Nanobody swaps against an alphaproteobacterial PilZ domain

The target is a PilZ domain-containing protein from Alphaproteobacteria, and the sequence used may be just one domain of it.

Target: MRPCVNFGSNLAYSEIRREGREDVYYRARAFGPDAKQLNFIIVNISPHGLMARCDDAFETGARIRVVLPHAGTVVADVRWALGGRIGCQFERAIDLASYYELISTMVKAK

Starting nanobody: DVQLVESGGGLVHPGGSLRLSCAASGRTFSILAMGWFRQAPGKDREFVAAILWSDGGAYYADSVQGRFTISRDNDKNSVYLQMNSLKPEDTAVYYCAALLSYGSPTDLKYYDYWGRGTQVTVSS

Backbone model:
Amino acid sequence: MRPCVNFGSNLAYSEIRREGREDVYYRARAFGPDAKQLNFIIVNISPHGLMARCDDAFETGARIRVVLPHAGTVVADVRWALGGRIGCQFERAIDLASYYELISTMVKAK
Amino acid sequence: DVQLVESGGGLVHPGGSLRLSCAASGRTFSILAMGWFRQAPGKDREFVAAILWSDGGAYYADSVQGRFTISRDNDKNSVYLQMNSLKPEDTAVYYCAALLSYGSPTDLKYYDYWGRGTQVTVSS
């Protein structure tokens, strides 16, 4: 249970924004190291990384490019790929302003 | 910031069953996966099973595949390990753990928070 947010204070709000992790279901354009387009459905995202449904095999450390709304094309380092799921960390964290716009788009997408 | 409490361990004869529970509290909205690991006397801690929080996808060590089932209850922030057809080799302290990063759910080094463990002993 989170405490009530005080409208005159940004501290608690800033801490909530930094955590930013969201469950989503968003089909994204993504490209493997060989530039082949992947079947890539993001199921969880934060400013620092994502988890997606993707059946392609990758070695740890492989780099994929993911096209994200409001954040453009980001480079994601594959941490693991098992059982049709893939976990990635972004090479650079998504800027928070862009991230909040991204989340607004992904959550509102039907 | 995540606290984990295991329960359900005990002594059982070979072929028996036990159900382990793990309740999570604290910053539980940040959890990406929950896992069970075990450590037998004189051995390294090893992966047993994990479940993804977002869609319930489950992973098992080869040694327990088909005998153990991991499940979750999102409303209770809890995960369970149903252990059937228990063998003496399953004797260990079982640890619940929470993954908050995008690291592999089967690799103990990425798990950020750990319970204190519950003893499972399979013996005649």

The site lies mainly on strands, spanning target residues 43 to 53 and 79 to 89, with a helix and loop around target R18 to D23 beside them. Numbering is sequential along each chain and follows no antibody scheme. All structures and binding outcomes here are computer predictions, and none has been measured. Each trial alters the best binder so far, called the working design, and is compared with it.

Trial 1. The swap is Y102->F in CDR3. The tyrosine packs against target G49, L50 and M51 and hydrogen bonds to N44 and the backbone of S46 and G49, while its own backbone bonds to target W80. The predicted outcome is a loss, and the swap is dropped. The variant cannot be placed reliably on the target. Phenylalanine lacks the hydroxyl, so this starting interface may depend on its hydrogen bonds.

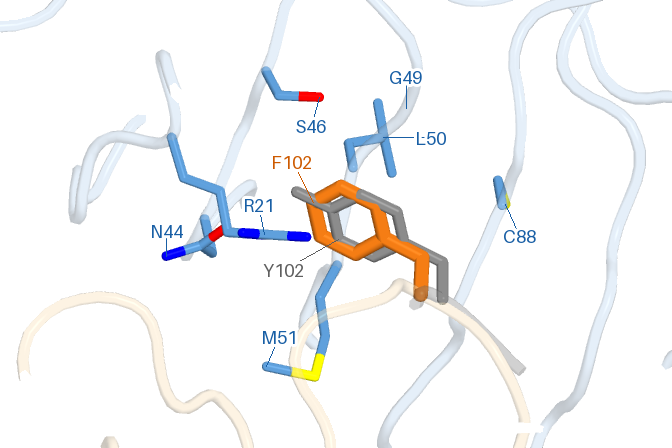
Y102->F beside target N44, S46, G49, L50 and M51, with the old side chain gray, the new one orange and target residues blue. In every panel, a dashed line is a polar contact in that particular model; the text counts only contacts that most of the models share.

Trial 2. Y59->F changes a CDR2 tyrosine that rests on target L82 and hydrogen bonds to its backbone. Should it be adopted, the target is expected to be held about equally tightly, so Y59 stays. Phenylalanine packs on target W80 and L82, which suggests that ring contact can do the job without the hydrogen bond.

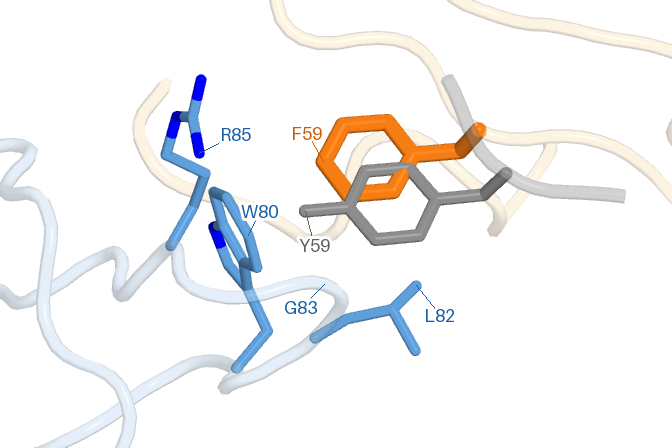
Y59->F near target W80 and L82.

Trial 3. The binder is altered by L32->W/D55->E. In CDR1, L32 lies against target R21 and N44, and in CDR2, D55 forms salt bridges with target R53 and R85. The predicted grip loosens, and neither swap is kept. No dependable pose emerges to explain this. Both side chains grow, so crowding is possible, but neither can be singled out.

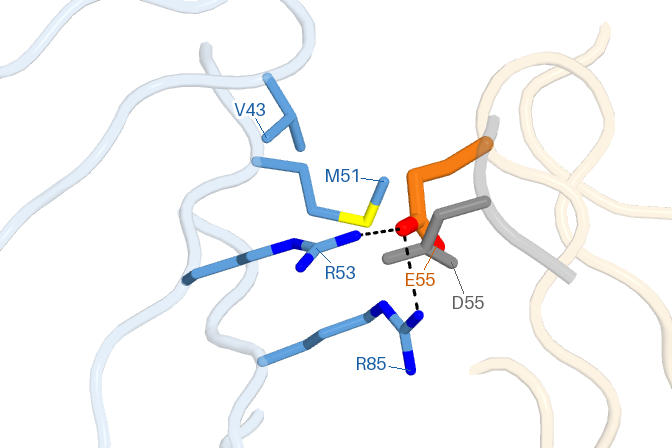
D55->E near target R53 and R85.

Trial 4. L32->N/G57->A replaces the leucine lying against target R21 and N44, along with a CDR2 glycine that has no steady contact. After these swaps, the binder is predicted to hold on more tightly, and both enter the working design. N32 hydrogen bonds to target R21 and packs on M51, while A57 meets target R85. Binder I31 and S54 take over from S30 and L100 in bonding to target R21, binder L52 reaches target W80, and binder D55 gives up target R53. An amide plausibly suits the arginine better than leucine does, though the credit belongs to the pair.

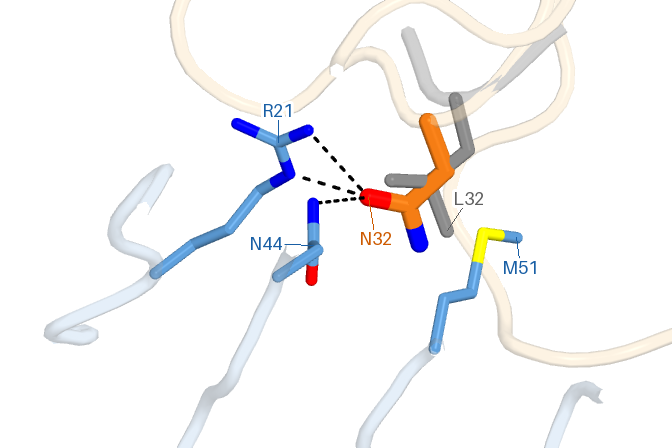
L32->N beside target R21, N44 and M51.

Trial 5. G103->E gives a side chain to a CDR3 glycine whose only contact is a backbone hydrogen bond to target W80. The predicted outcome is a large gain, and E103 is carried forward. The glutamate keeps that bond, packs along target R79 and forms a salt bridge with it. The gain most likely comes from pairing an acid with a positive charge that glycine cannot reach.

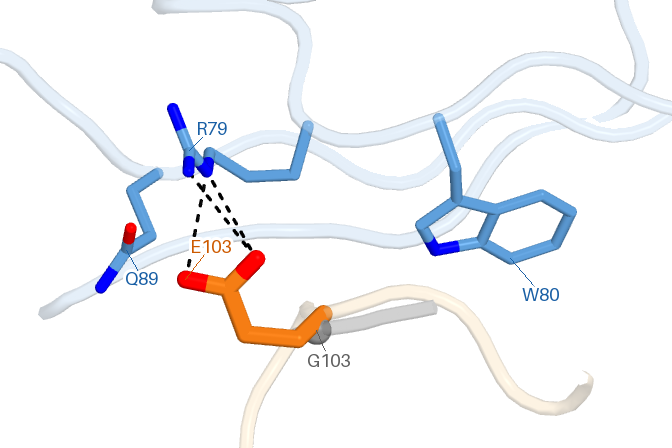
G103->E beside target R79 and W80.

Trial 6. S101->G/E103->Y changes a CDR3 serine that grazes target M51 and the glutamate paired with target R79. With these swaps, the target is expected to be held far more weakly, so they are set aside. G101 has no stable contact. Y103 still lies against target R79 but offers no charge, and binder Y102 loses its backbone bond to target W80. The missing salt bridge is a likely cause, although glycine could also loosen the loop.

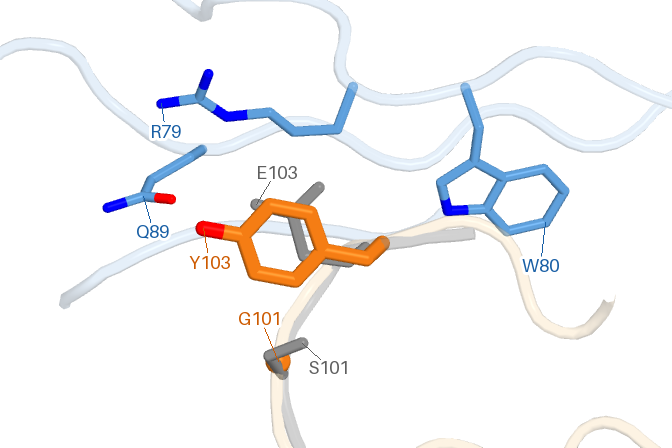
S101->G/E103->Y near target R79, W80 and Q89.

Trial 7. The binder is altered by P105->Y, at a CDR3 proline that sits against target W80. Its modelled grip is greatly loosened, and P105 stays. The complex has no trustworthy pose. Proline restricts the backbone, so replacing it may cost the loop a shape that fits the target.

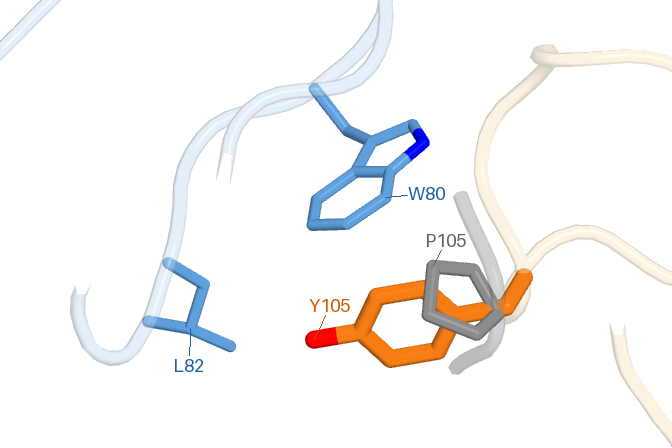
P105->Y near target W80 and L82.

Trial 8. N32->K/W53->E replaces the asparagine that bonds to target R21 and packs on M51, plus a CDR2 tryptophan that only brushes target R21. The binder is then predicted to hold on more loosely, and the pair is discarded. K32 hardly reaches target N44 and M51, E53 only skims target D23, and binder S54 loses its bond to target R21. Each new charge sits near a like charge on the target, which may explain the loss.

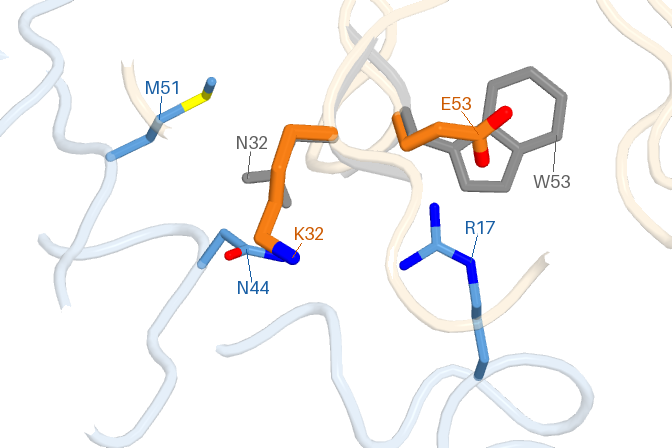
N32->K/W53->E near target R17, N44 and M51, with the old binder laid onto the new pose.

Trial 9. A57->F enlarges the alanine that touches target R85. The predicted outcome is a wash, so A57 remains. The ring contacts target G83 as well as R85, suggesting that there is room here but little reward for filling it.

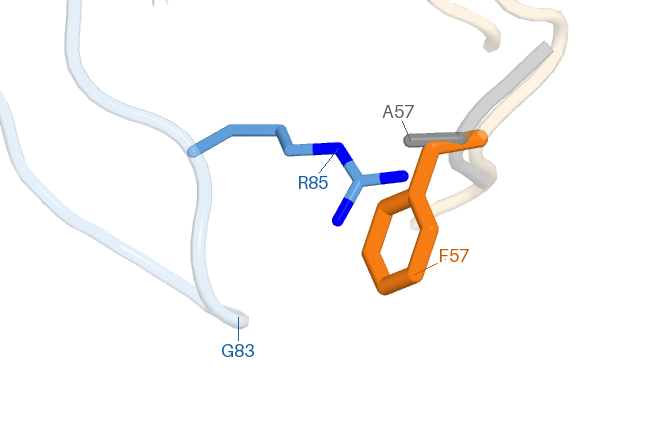
A57->F beside target G83 and R85.

Trial 10. P105->V puts a small branched side chain in place of the proline on target W80. Should it be adopted, the target is expected to be held much more weakly, and it is not kept. Valine still packs on target W80, and binder R27 leaves target R18, but these contacts hardly explain so large a drop. With tyrosine and valine both costly, proline's backbone constraint is the likelier asset.

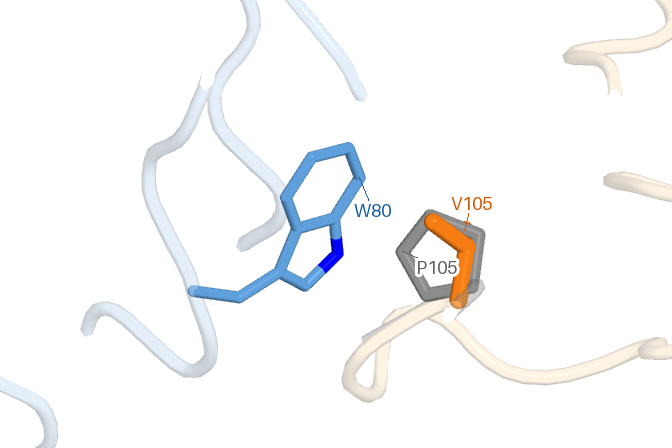
P105->V beside target W80.

Trial 11. The binder is altered by N32->D/Y102->W. N32 contacts target R21 and M51, while Y102 now bonds to target N44, S46 and G49 and packs as far as C88. The predicted grip is much looser, and both swaps are dropped. D32 forms a salt bridge with target R21 and a hydrogen bond with N44, but W102 makes none of the tyrosine's side-chain bonds. The pose shifts, and binder I31 and S54 lose their bonds to target R21. The larger ring may fit poorly, though the aspartate's part is not isolated.

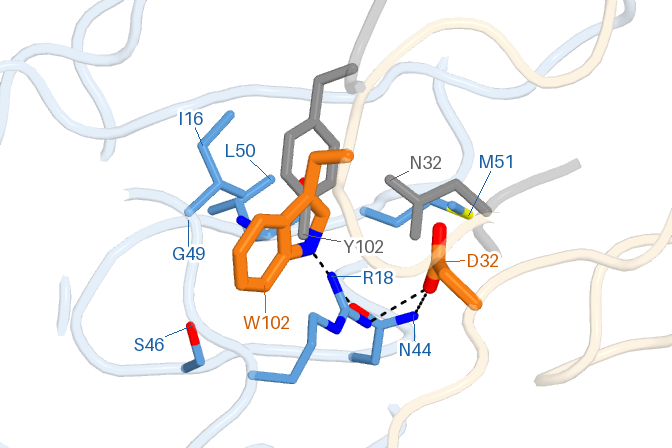
N32->D/Y102->W near target N44, S46, G49, L50 and M51.

Trial 12. E103->Y, this time alone, replaces the glutamate bridged to target R79. The binder is predicted to hold on far more loosely, so E103 stays. Tyrosine keeps the packing on target R79 and the backbone bond to W80, and adds a hydrogen bond to Q89, while binder L52 slips off target M51. This swap is enough for a large loss without S101->G, which points to the negative charge as what matters.

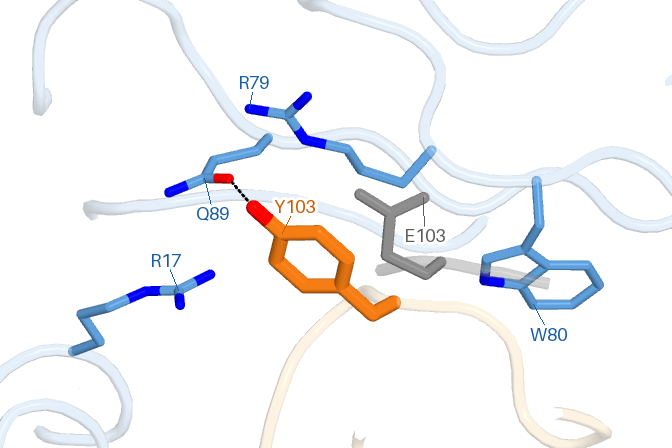
E103->Y beside target R79, W80 and Q89.

Trial 13. L52->W/W53->E changes the CDR2 leucine nestled against target M51, W80 and R85, and its neighbor at the fringe of target R21. The predicted outcome is a large loss, and neither is retained. No reliable pose is found. Tryptophan may be too big for the leucine's space, but W53->E appears in both this loss and trial 8, so it could also be responsible.

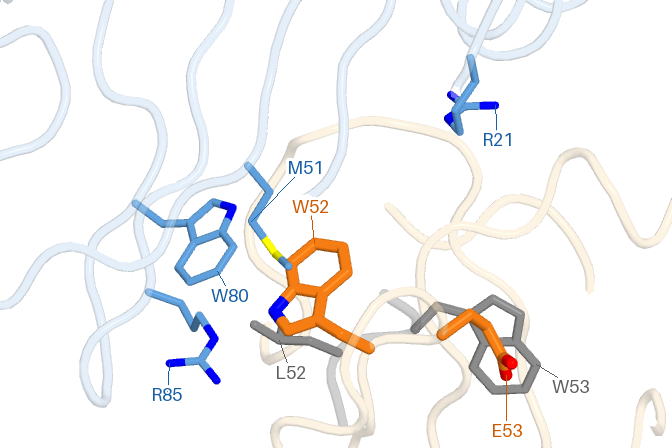
L52->W/W53->E near target R21, M51, W80 and R85.

Trial 14. Y102->I removes the ring that packs on target S46, G49, L50, M51 and C88, and the hydroxyl with it. The target is expected to be held far more weakly, and Y102 remains. Isoleucine keeps the backbone bond to target W80 but packs only on R79 and C88. A short, branched side chain probably leaves much of the tyrosine's pocket empty.

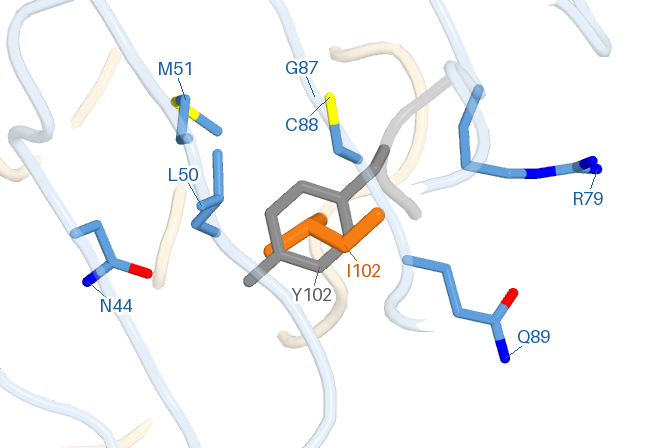
Y102->I near target N44, L50, M51, R79 and C88.

Trial 15. The binder is altered by Y59->W/T106->M. Y59 packs on target L82 and bonds to its backbone, and T106 in CDR3 just grazes that leucine. The modelled grip stays about as it is, and the working design is unchanged. W59 spreads over target W80, L82 and R85, and M106 packs on L82, but binder Y102 loses its bond to target N44. Either the changes offset one another or extra packing at this edge adds little.

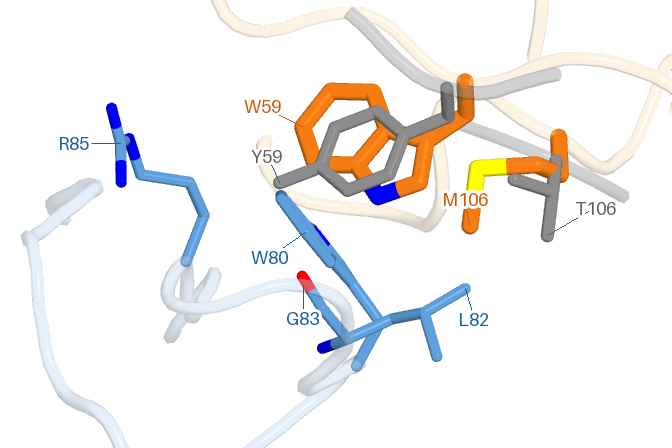
Y59->W/T106->M near target W80, L82 and R85.

Trial 16. S54->K replaces a CDR2 serine that hydrogen bonds to target R21, D23, N44 and the backbone of V43. The binder is then predicted to hold on much more loosely, so S54 is kept. Lysine forms a salt bridge with target D23 but makes none of the serine's other contacts. One new ion pair apparently cannot replace a compact hydrogen-bond network.

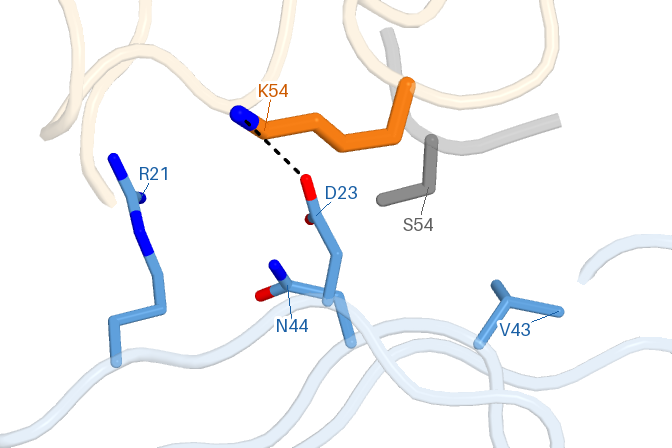
S54->K beside target R21, D23, V43 and N44.

Trial 17. F29->R/Y102->F changes a CDR1 phenylalanine resting on target R18 and the tyrosine bonded to target N44, S46 and G49. The predicted outcome is a wash, and the pair is not adopted. F102 fills much the same pocket, R29 forms a salt bridge with target E22 and a backbone bond with R21, and binder N32 gains a bond to target N44. Unlike in trial 1, losing the hydroxyl is tolerated, perhaps because R29 or the swaps adopted since then compensate.

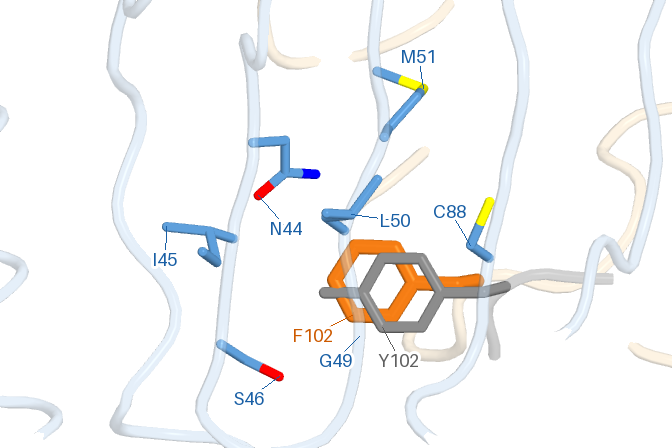
Y102->F among target N44, I45, S46, G49, L50 and M51.

Trial 18. S30->K/Y102->R replaces a CDR1 serine that lightly touches target R18 and R21, and the tyrosine in the pocket by target M51. Should these be adopted, the target is expected to be held more weakly, so they are left out. K30 only brushes target E19, and binder R27 moves from target R18 to E15. R102 retains hydrogen bonds to target N44, S46 and G49 but no longer packs on M51. Polar contacts may not substitute for the ring, though the lysine could contribute to the loss.

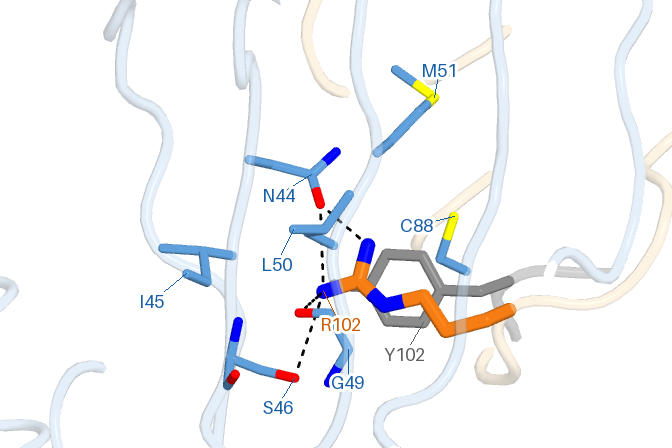
Y102->R among target N44, S46, G49, L50, M51 and C88.

The best design overall is the one from trial 5, carrying L32->N/G57->A/G103->E. It is predicted to bind far better than the start, and its interface is modelled with confidence.

Final nanobody: DVQLVESGGGLVHPGGSLRLSCAASGRTFSINAMGWFRQAPGKDREFVAAILWSDGAAYYADSVQGRFTISRDNDKNSVYLQMNSLKPEDTAVYYCAALLSYESPTDLKYYDYWGRGTQVTVSS

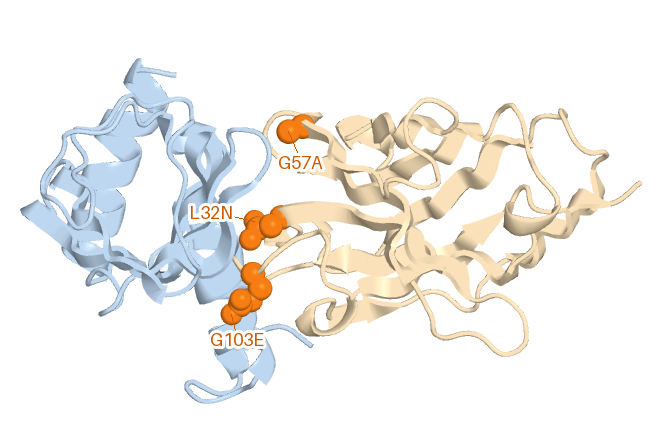
The final complex, with the target pale blue, the binder pale orange and side chains that differ from the start shown as orange spheres.

The predictions favor a binder anchored through CDR3, with glutamate at 103 to pair with target R79, proline at 105 against target W80, and tyrosine at 102 in the pocket around target G49, L50 and M51. Phenylalanine at 102 is tolerated only in the improved design alongside F29->R. On the polar patch around target R21, D23 and N44, they favor small hydrogen-bonding side chains, namely serine at binder 54 and, on paired evidence, asparagine at 32. Binder L52 against target M51 and W80, and D55 opposite target R85, are best left in place, although each is changed only as part of a pair. Binder 57 and 59 accept other ring-sized side chains with no predicted benefit.

The predictions argue against removing the charge at binder 103, replacing P105, or putting lysine at 54 or isoleucine at 102. Pairs that bring tryptophan to 32, 52 or 102, arginine to 102, or glutamate to 53 also fare poorly. A new salt bridge is favored where it adds to existing contacts, and not where it displaces a network of them.